# A helical minibinder against a HigA antitoxin

The starting design is a 90-residue minibinder that lays its first helix across a HigA family addiction module antitoxin from Desulfovibrionaceae, with its fourth helix adding charged contacts alongside. All structures and binding effects described here are computed predictions, and none is an experimental measurement.

Target sequence: MCAAIHPGEILREEYMAPLGLSANAFAIALGIPATRIHEILHEKRGVSTDTAMRLARYFGTDMEMWINLQAQYEACLLKRGRSSCGSSRIGLYRLPFSSYGKV

Starting binder: SLEHLARQAAVILRYIEALLRLRGIDSSEVERRVEEIRRNPERAAEIADEALERLLRDVAPGDEELRREIEDLREKWRRIKREYEEAAAQ

This is the structural model for those sequences.
């Protein structure tokens, strides 16, 4: 039914590749371990709120966009694996987009 | 910068791609528009405006949640464009 897009795909294709950023240099710039960035880019790790904040600061984007992408990905995985089950307490929600731009 | 504006346009459309995929709706047109922006970044604003207008026209009647999400993204895009234009005018 749904087809998931991991936030790591967006980070990789829309930011890292066009800007020519290596994962190691990017991790240093964000102040986080390189392994975290590598795992996100290989779609082995989700984007946490902390990582979303750092991405937003670095790229001048809304952190809510990263958080909502992660939530959409998780919602899709649950729908594909649990289409007939309603036992989970996973709530679907999204944060409203901010009116703040980067200065 | 124009490069920054084009990237933001592409990301808005990629976010919409994710919304459509979550709902099982065909996203191939949005994917094509993202590629068009990549090949023609100087036309990013034109391409994104047309893509958003088409998306809102084509939203199925009664899918108000999807319509609202796309409308919110169009407003975010309009703010991004306005900030770019204001910076360029200084």
């Amino acid at each position: 039914m749904c087809a998931a897009i991991h936030p790591g795909e967006i980070l990789r294709e829309e930011y890292m590749a066009p800007l020519g950023l290596s994962a190691n240099a990017f991790a240093i710039a964000l102040g986080i371990p390189a392994t975290r960035i590598h795992e996100i880019l290989h779609e082995k790790r989700g984007v946490s709120t902390d990582t979303a904040m750092r991405l937003a600061r670095y790229f001048g984007t809304d952190m809510e966009m990263w958080i909502n992408l992660q939530a959409q990905y998780e919602a899709c995985l649950l729908k594909r694996g649990r289409s007939s089950c309603g036992s989970s307490r996973i709530g679907l929600y999204r944060l409203p987009f901010s009116s703040y731009g980067k200065v | 910068s124009l490069e920054h504006l084009a990237r933001q346009a592409a990301v808005i459309l990629r976010y919409i791609e994710a919304l459509l995929r979550l709902r099982g709706i065909d996203s191939s047109e949005v994917e094509r528009r993202v590629e068009e922006i990549r090949r023609n970044p100087e036309r990013a604003a034109e391409i994104a405006d047309e893509a958003l207008e088409r998306l809102l026209r084509d939203v199925a009647p009664g899918d108000e949640e999807l319509r609202r999400e796309i409308e919110d993204l169009r407003e975010k895009w309009r703010r991004i464009k306005r900030e770019y234009e204001e910076a360029a005018a200084q």

Along helix 1, binder Arg7 and Val11 rest on target Tyr15, and binder Arg14 pairs with target Glu9, Glu13 and Glu14. The binder's own Tyr15 lies against target Met65, Asn68 and Leu69. Further on, binder Ala18 and Arg21 meet the target's N-terminal loop, while binder Leu22 lies along the target helix running from Gln72 to Lys79. From helix 4, binder Glu65 and Glu69 form salt bridges with target Arg94, as binder Lys76 does with target Asp62.

## The target's terminal loops

The first mutant combines Leu19Thr in helix 1 with Asp72Glu in helix 4. Binder Leu19 rests against target Gln72, and binder Asp72 has no steady partner. Together the edits are expected to enhance affinity, and this mutant becomes the baseline. Thr19 hydrogen bonds to target Gln72, while Glu72 forms a salt bridge with target Arg94, lies against Pro96 and Phe97, and bonds to the Phe97 backbone. Binder Tyr15 loses its hydrogen bond to target Asn68. Glutamate's extra methylene plausibly brings the C-terminal loop within reach, though neither edit can be credited alone.

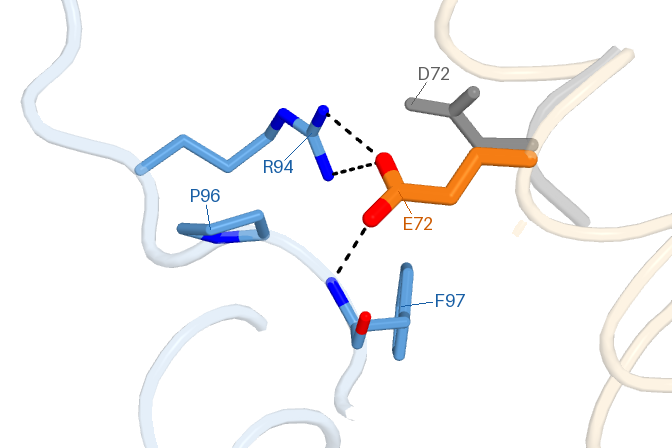
Asp72Glu beside target Arg94, Pro96 and Phe97, with the old side chain gray, the new one orange and the target's residues blue. Each close-up shows one of several predicted models, with close polar atoms joined by dashes; the text follows the consensus of the predictions, so the two can differ.

Next come Ala18Leu and Arg21Lys. Both original residues touch target Ile5, and the arginine also meets target Ala3. This pair is expected to reduce affinity sharply. No reliable bound arrangement emerges, so there are no new contacts to read. Leucine may be too large for the space alanine occupies, but the lysine could also contribute.

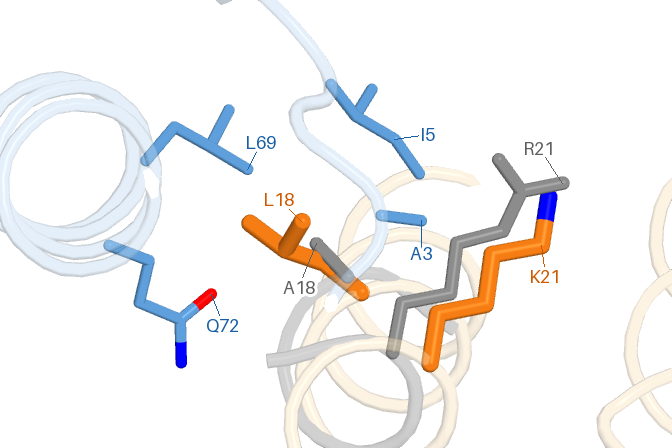
Ala18Leu and Arg21Lys with target Ala3, Ile5, Leu69 and Gln72.

Arg79Tyr changes a helix 4 residue that only grazes target Ser99. The edit is expected to enhance affinity, and it joins Thr19 and Glu72 in the baseline. Tyr79 lies against target Tyr100 and hydrogen bonds to its backbone. Elsewhere, binder Tyr15 recovers its bond to target Asn68, and binder Leu22 settles against target Lys79. A rigid ring probably offers this loop a better surface than a mobile arginine does.

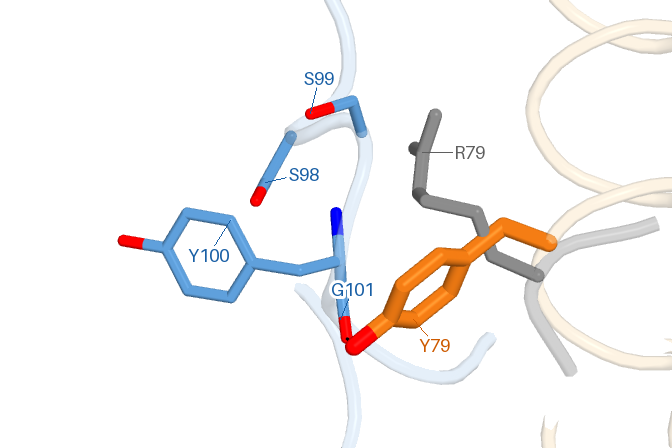
Arg79Tyr beside target Ser98, Ser99, Tyr100 and Gly101.

## The acidic patch and the surface around target Ile5

Arg7Ile and Arg14Lys are made together. Binder Arg7 leans on target Tyr15 and Leu19, while binder Arg14 touches target Ile10 and bridges Glu9, Glu13 and Glu14. A large reduction in affinity is expected. Ile7 keeps the old neighbours and adds target Pro18, but Lys14 retains only the salt bridge to Glu9, and binder Tyr79 loses its bond to target Tyr100. I suspect the lysine, since an amine cannot span a cluster of carboxylates as a guanidinium can, although this mutant does not separate the edits.

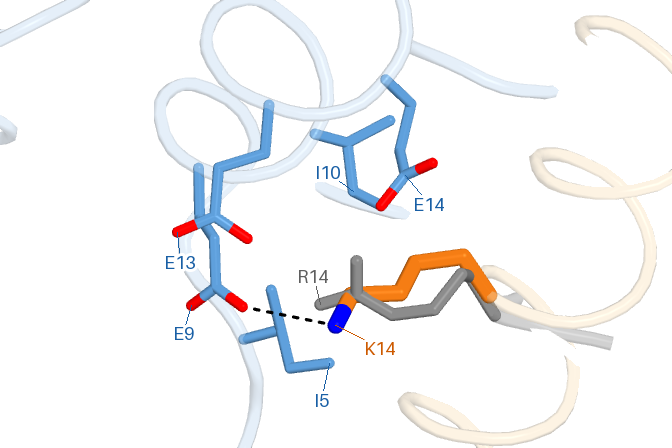
Arg14Lys among target Ile5, Glu9, Ile10, Glu13 and Glu14.

Ala18Pro replaces the small helix 1 residue facing target Ile5. It is expected to reduce affinity severely, and the binder can no longer be placed with confidence. Proline lacks the amide hydrogen a helix needs, so it probably distorts helix 1 within the binding surface.

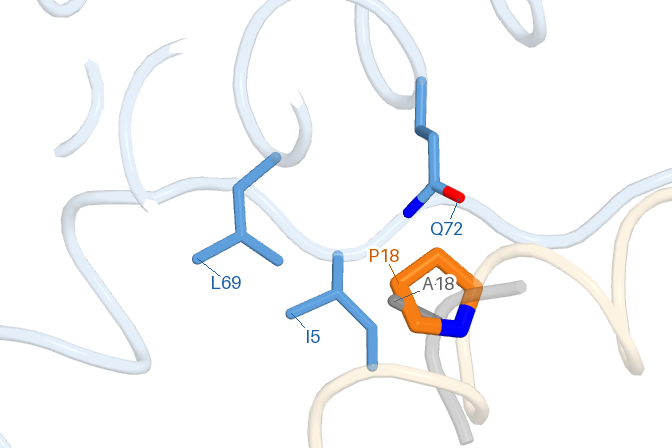
Ala18Pro, overlaid on the baseline pose, with target Ile5, Leu69 and Gln72.

Another mutant pairs Arg21Tyr with Leu22Tyr. Binder Arg21 touches target Ala3 and Ile5 and shares a main-chain hydrogen bond with Ala3; binder Leu22 covers target Gln72, Ala75, Cys76 and Lys79. The tyrosines are expected to reduce affinity. The binder shifts, and Tyr21 adds contacts with target Ala4 and Arg89 but loses the main-chain bond. Tyr22 bonds to target Lys79 while giving up Ala75 and Cys76, and binder Thr19 loses its bond to target Gln72. The rings may be too bulky together, and new salt bridges elsewhere apparently do not compensate.

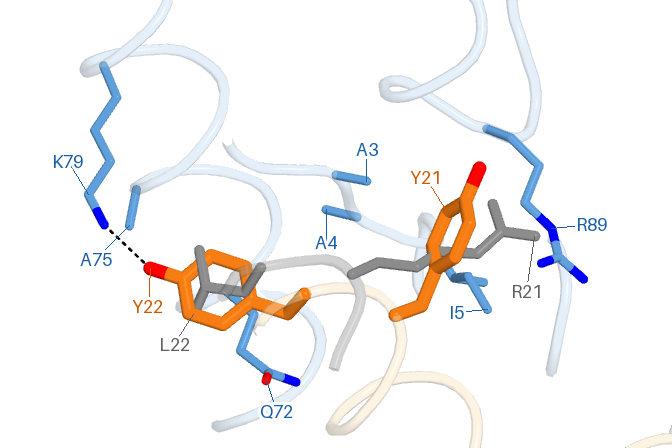
Arg21Tyr and Leu22Tyr with target Ala3, Ala4, Ile5, Gln72, Ala75, Lys79 and Arg89.

Arg21Gln with Glu72Pro alters both the binder's contact with target Ala3 and Ile5 and its contact with target Arg94, Pro96 and Phe97. The expected effect is reduced affinity. Gln21 keeps its neighbours without the main-chain bond, Pro72 makes no lasting contact, and binder Tyr79 loses its bond to target Tyr100. Removing the glutamate and putting proline into helix 4 seems the likelier cause, though the glutamine may share the cost.

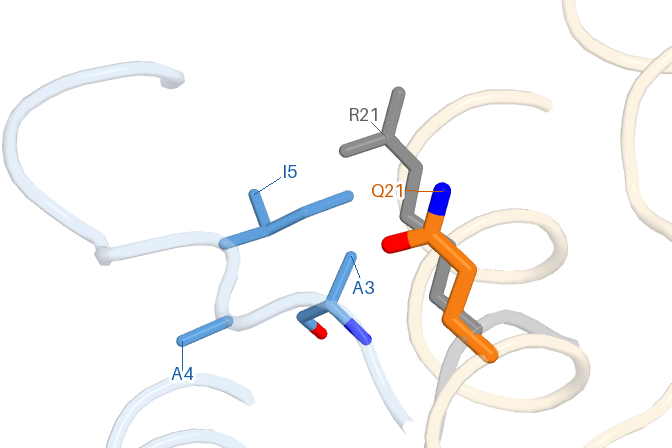
Arg21Gln beside target Ala3, Ala4 and Ile5.

## Helix 1 against the target's helices

Tyr15Val edits the binder residue that lies across target Met65, Asn68, Leu69 and Phe97 and hydrogen bonds to Asn68. This is expected to reduce affinity greatly, and no dependable complex is predicted. Valine presumably cannot fill the space left by the ring, and it has no hydroxyl to offer.

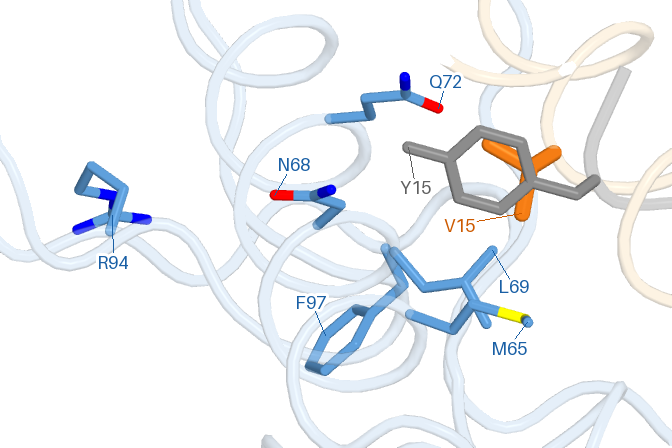
Tyr15Val with target Met65, Asn68, Leu69, Gln72, Arg94 and Phe97.

One turn along, Thr19His replaces the binder's hydrogen-bond partner for target Gln72. The mutant is expected to reduce affinity steeply. The binder moves, with His19 touching target Cys2 and Ala3 instead, and binder Val11 leaving target Tyr15 and Met65 for Ile10. Both leucine and threonine sit against Gln72, so the rigid imidazole may simply be the wrong shape for this spot.

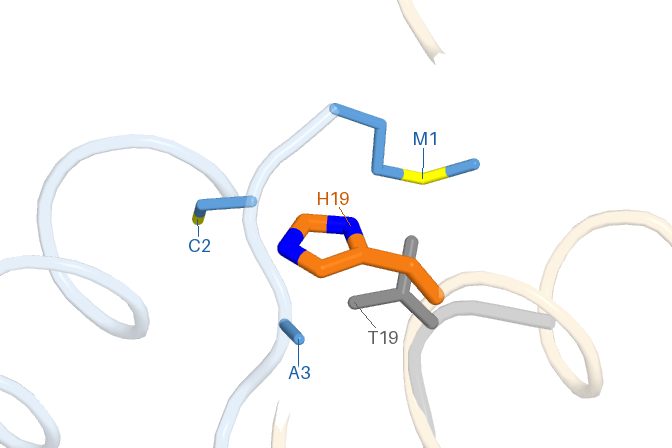
Thr19His, with the baseline binder overlaid on the mutant's pose, near target Met1, Cys2 and Ala3.

Leu22Ala shortens the side chain that covers target Gln72, Ala75, Cys76 and Lys79. Reduced affinity is expected here. Ala22 reaches only Gln72, and the bond from binder Tyr79 to target Tyr100 also disappears. Leucine's nonpolar bulk probably helps by burying this stretch of target helix.

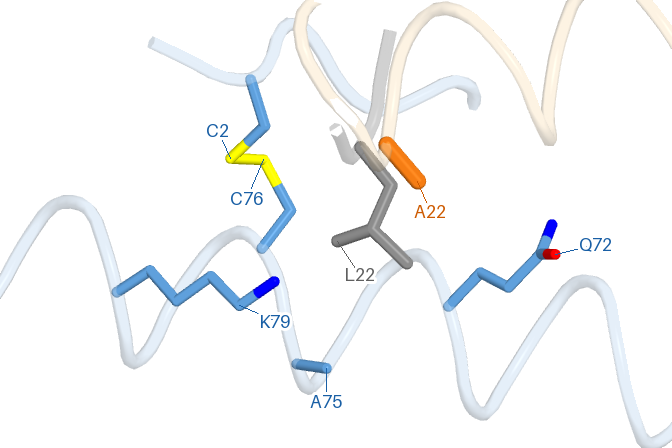
Leu22Ala with target Cys2, Gln72, Ala75, Cys76 and Lys79.

Val11Arg puts a positive charge where the binder meets target Glu14, Tyr15, Met65 and Val103. The edit is expected to reduce affinity. Arg11 stays against target Tyr15 and bonds to the Glu14 backbone, but forms no salt bridge and loses Met65 and Val103. Binder Tyr15 also parts from target Asn68. Despite the nearby acid, this site seems to suit a compact hydrophobic residue.

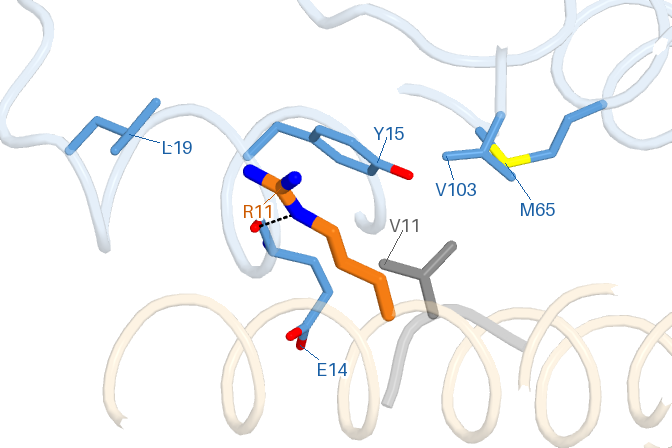
Val11Arg among target Glu14, Tyr15, Leu19, Met65 and Val103.

## Contacts near the target's chain ends

Arg21Glu reverses the charge of the binder residue beside target Ala3 and Ile5. Affinity is expected to stay about the same, and the baseline keeps its arginine. Glu21 touches only Ala3 and lacks the main-chain bond, which suggests that neither that bond nor the positive charge is essential.

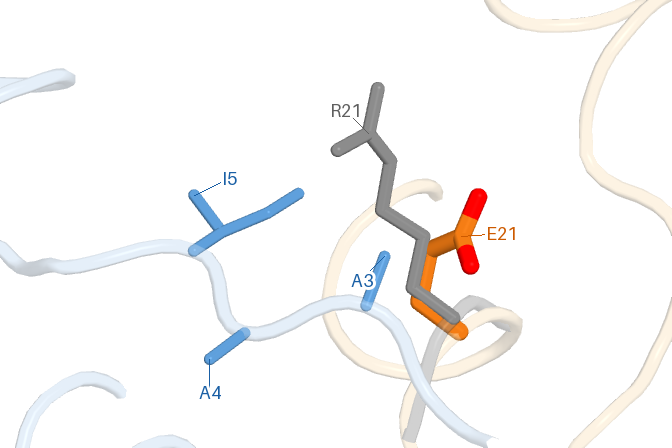
Arg21Glu beside target Ala3, Ala4 and Ile5.

On helix 4, Ile80Ala trims a side chain that touches the target's last residue, Val103. Little change in affinity is expected, and the edit is not carried forward. Ala80 has no steady partner, and the binder's bonds to the backbones of target Ala3 and Tyr100 go, while binder Arg38 in helix 2 gains a salt bridge with target Glu13. Either the lost contacts are worth little or the new one offsets them.

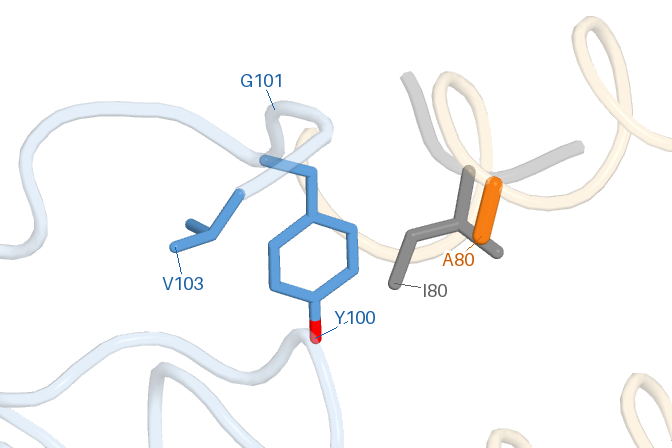
Ile80Ala with target Tyr100, Gly101 and Val103.

## The binding faces of helices 1 and 4

Arg14Ser is combined with Ile80Phe. Binder Arg14 engages the target's glutamate cluster and Ile10, and binder Ile80 meets target Val103. These edits are expected to reduce affinity drastically, leaving no trustworthy pose. Serine is short and neutral, so loss of the salt bridges is the natural explanation, although the larger residue at position 80 cannot be excluded.

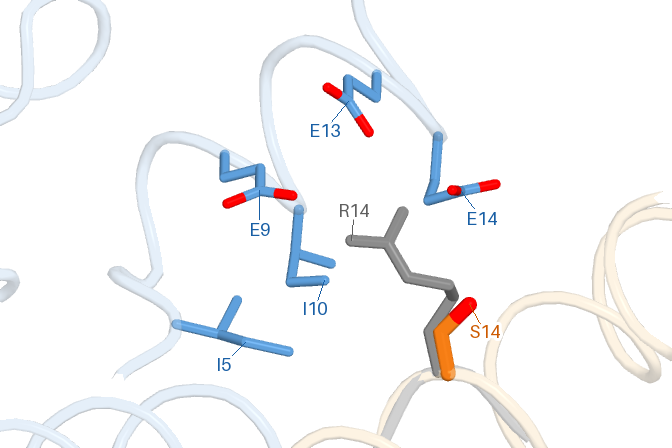
Arg14Ser, overlaid on the baseline pose, with target Ile5, Glu9, Ile10, Glu13 and Glu14.

Ala18Thr and Lys76Ala also involve both helices. Binder Ala18 faces target Ile5, while binder Lys76 pairs with target Asp62, bonds to the backbones of Ser98 and Gly101, and touches Gly101 and Val103. Affinity is expected to be much reduced. The binder adopts a different pose, with Thr18 against target Ala3 and Ile5, and Ala76 against target Leu95. Crowding at position 18, release of the target's C-terminal loop, or both could be responsible.

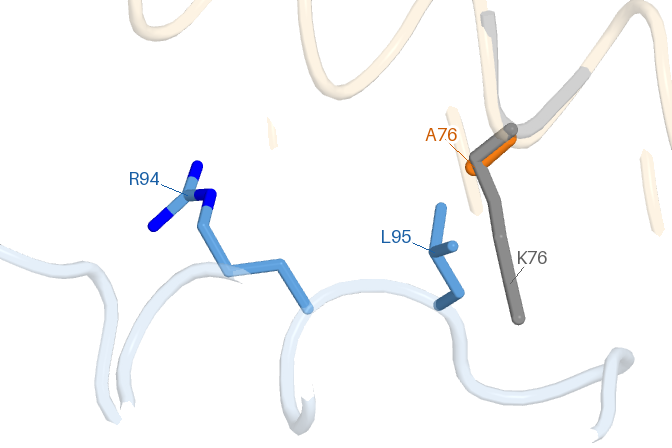
Lys76Ala, with the baseline binder overlaid on the mutant's pose, near target Arg94 and Leu95.

Tyr15Val and Ala18Pro now appear together, replacing the ring on target Met65, Asn68, Leu69 and Phe97 and the methyl on target Ile5. Like each edit alone, the combination is expected to reduce affinity greatly and gives no convincing placement. Nothing suggests that either compensates for the other.

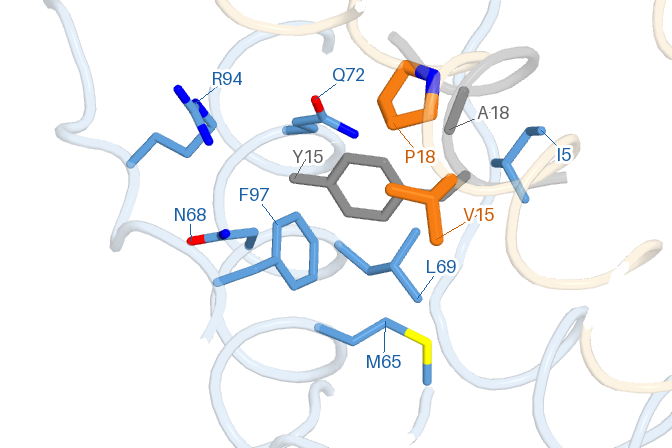
Tyr15Val and Ala18Pro, overlaid on the baseline pose, with target Ile5, Met65, Asn68, Leu69 and Phe97.

Arg21His brings an imidazole to the position beside target Ala3 and Ile5. It is expected to leave affinity essentially unchanged, so the baseline stands. His21 touches both residues and hydrogen bonds to the Ala3 backbone, while binder Lys76 takes over from Tyr79 in bonding to target Tyr100. Histidine appears to do much the same job as arginine.

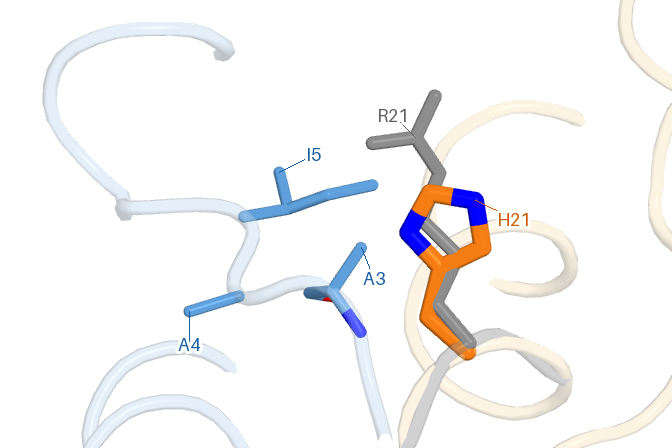
Arg21His beside target Ala3, Ala4 and Ile5.

Arg21Phe replaces the same arginine, on target Ala3 and Ile5, with a phenyl ring. A large reduction in affinity is expected, and no reliable pose is found, so contacts cannot explain the result. Since glutamate and histidine are tolerated, the position may need some polarity, or may lack room for a six-membered ring.

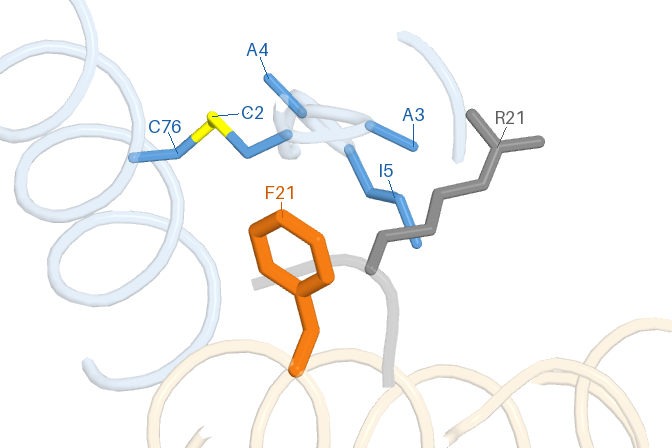
Arg21Phe with target Cys2, Ala3, Ala4, Ile5 and Cys76.

## The whole interface

The best design carries Leu19Thr, Asp72Glu and Arg79Tyr. Together these edits are expected to enhance affinity over the starting design, and the interface is predicted with confidence.

Final binder: SLEHLARQAAVILRYIEATLRLRGIDSSEVERRVEEIRRNPERAAEIADEALERLLRDVAPGDEELRREIEELREKWRYIKREYEEAAAQ

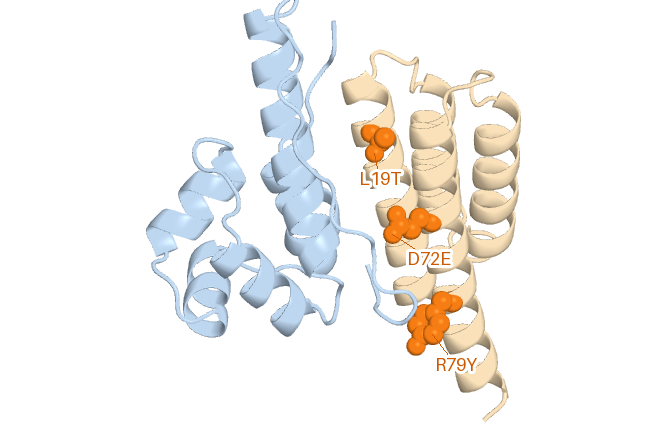
The final complex, with the target pale blue, the binder pale orange and the side chains that differ from the start as orange spheres.

The predictions favor a binder whose first helix carries the centre of the interface. That means arginine at position 14 for the target's glutamate cluster, tyrosine at 15 across target Met65, Asn68 and Leu69, and alanine at 18 against target Ile5. Around these, they favor a compact hydrophobic residue at 11, threonine at 19 beside target Gln72, and a leucine-sized side chain at 22. Position 21 accepts arginine, glutamate or histidine.

On helix 4, they favor side chains that engage the target's C-terminal loop: glutamate at 72, lysine at 76 and tyrosine at 79, of which only the tyrosine's effect is seen in isolation. Position 80 can shrink to alanine at little predicted cost.

The predictions argue against proline in either helix, arginine at 11, histidine at 19, phenylalanine at 21, and trimming 15 or 22. On the less direct evidence of paired edits, they also argue against replacing Arg14 or enlarging Ala18.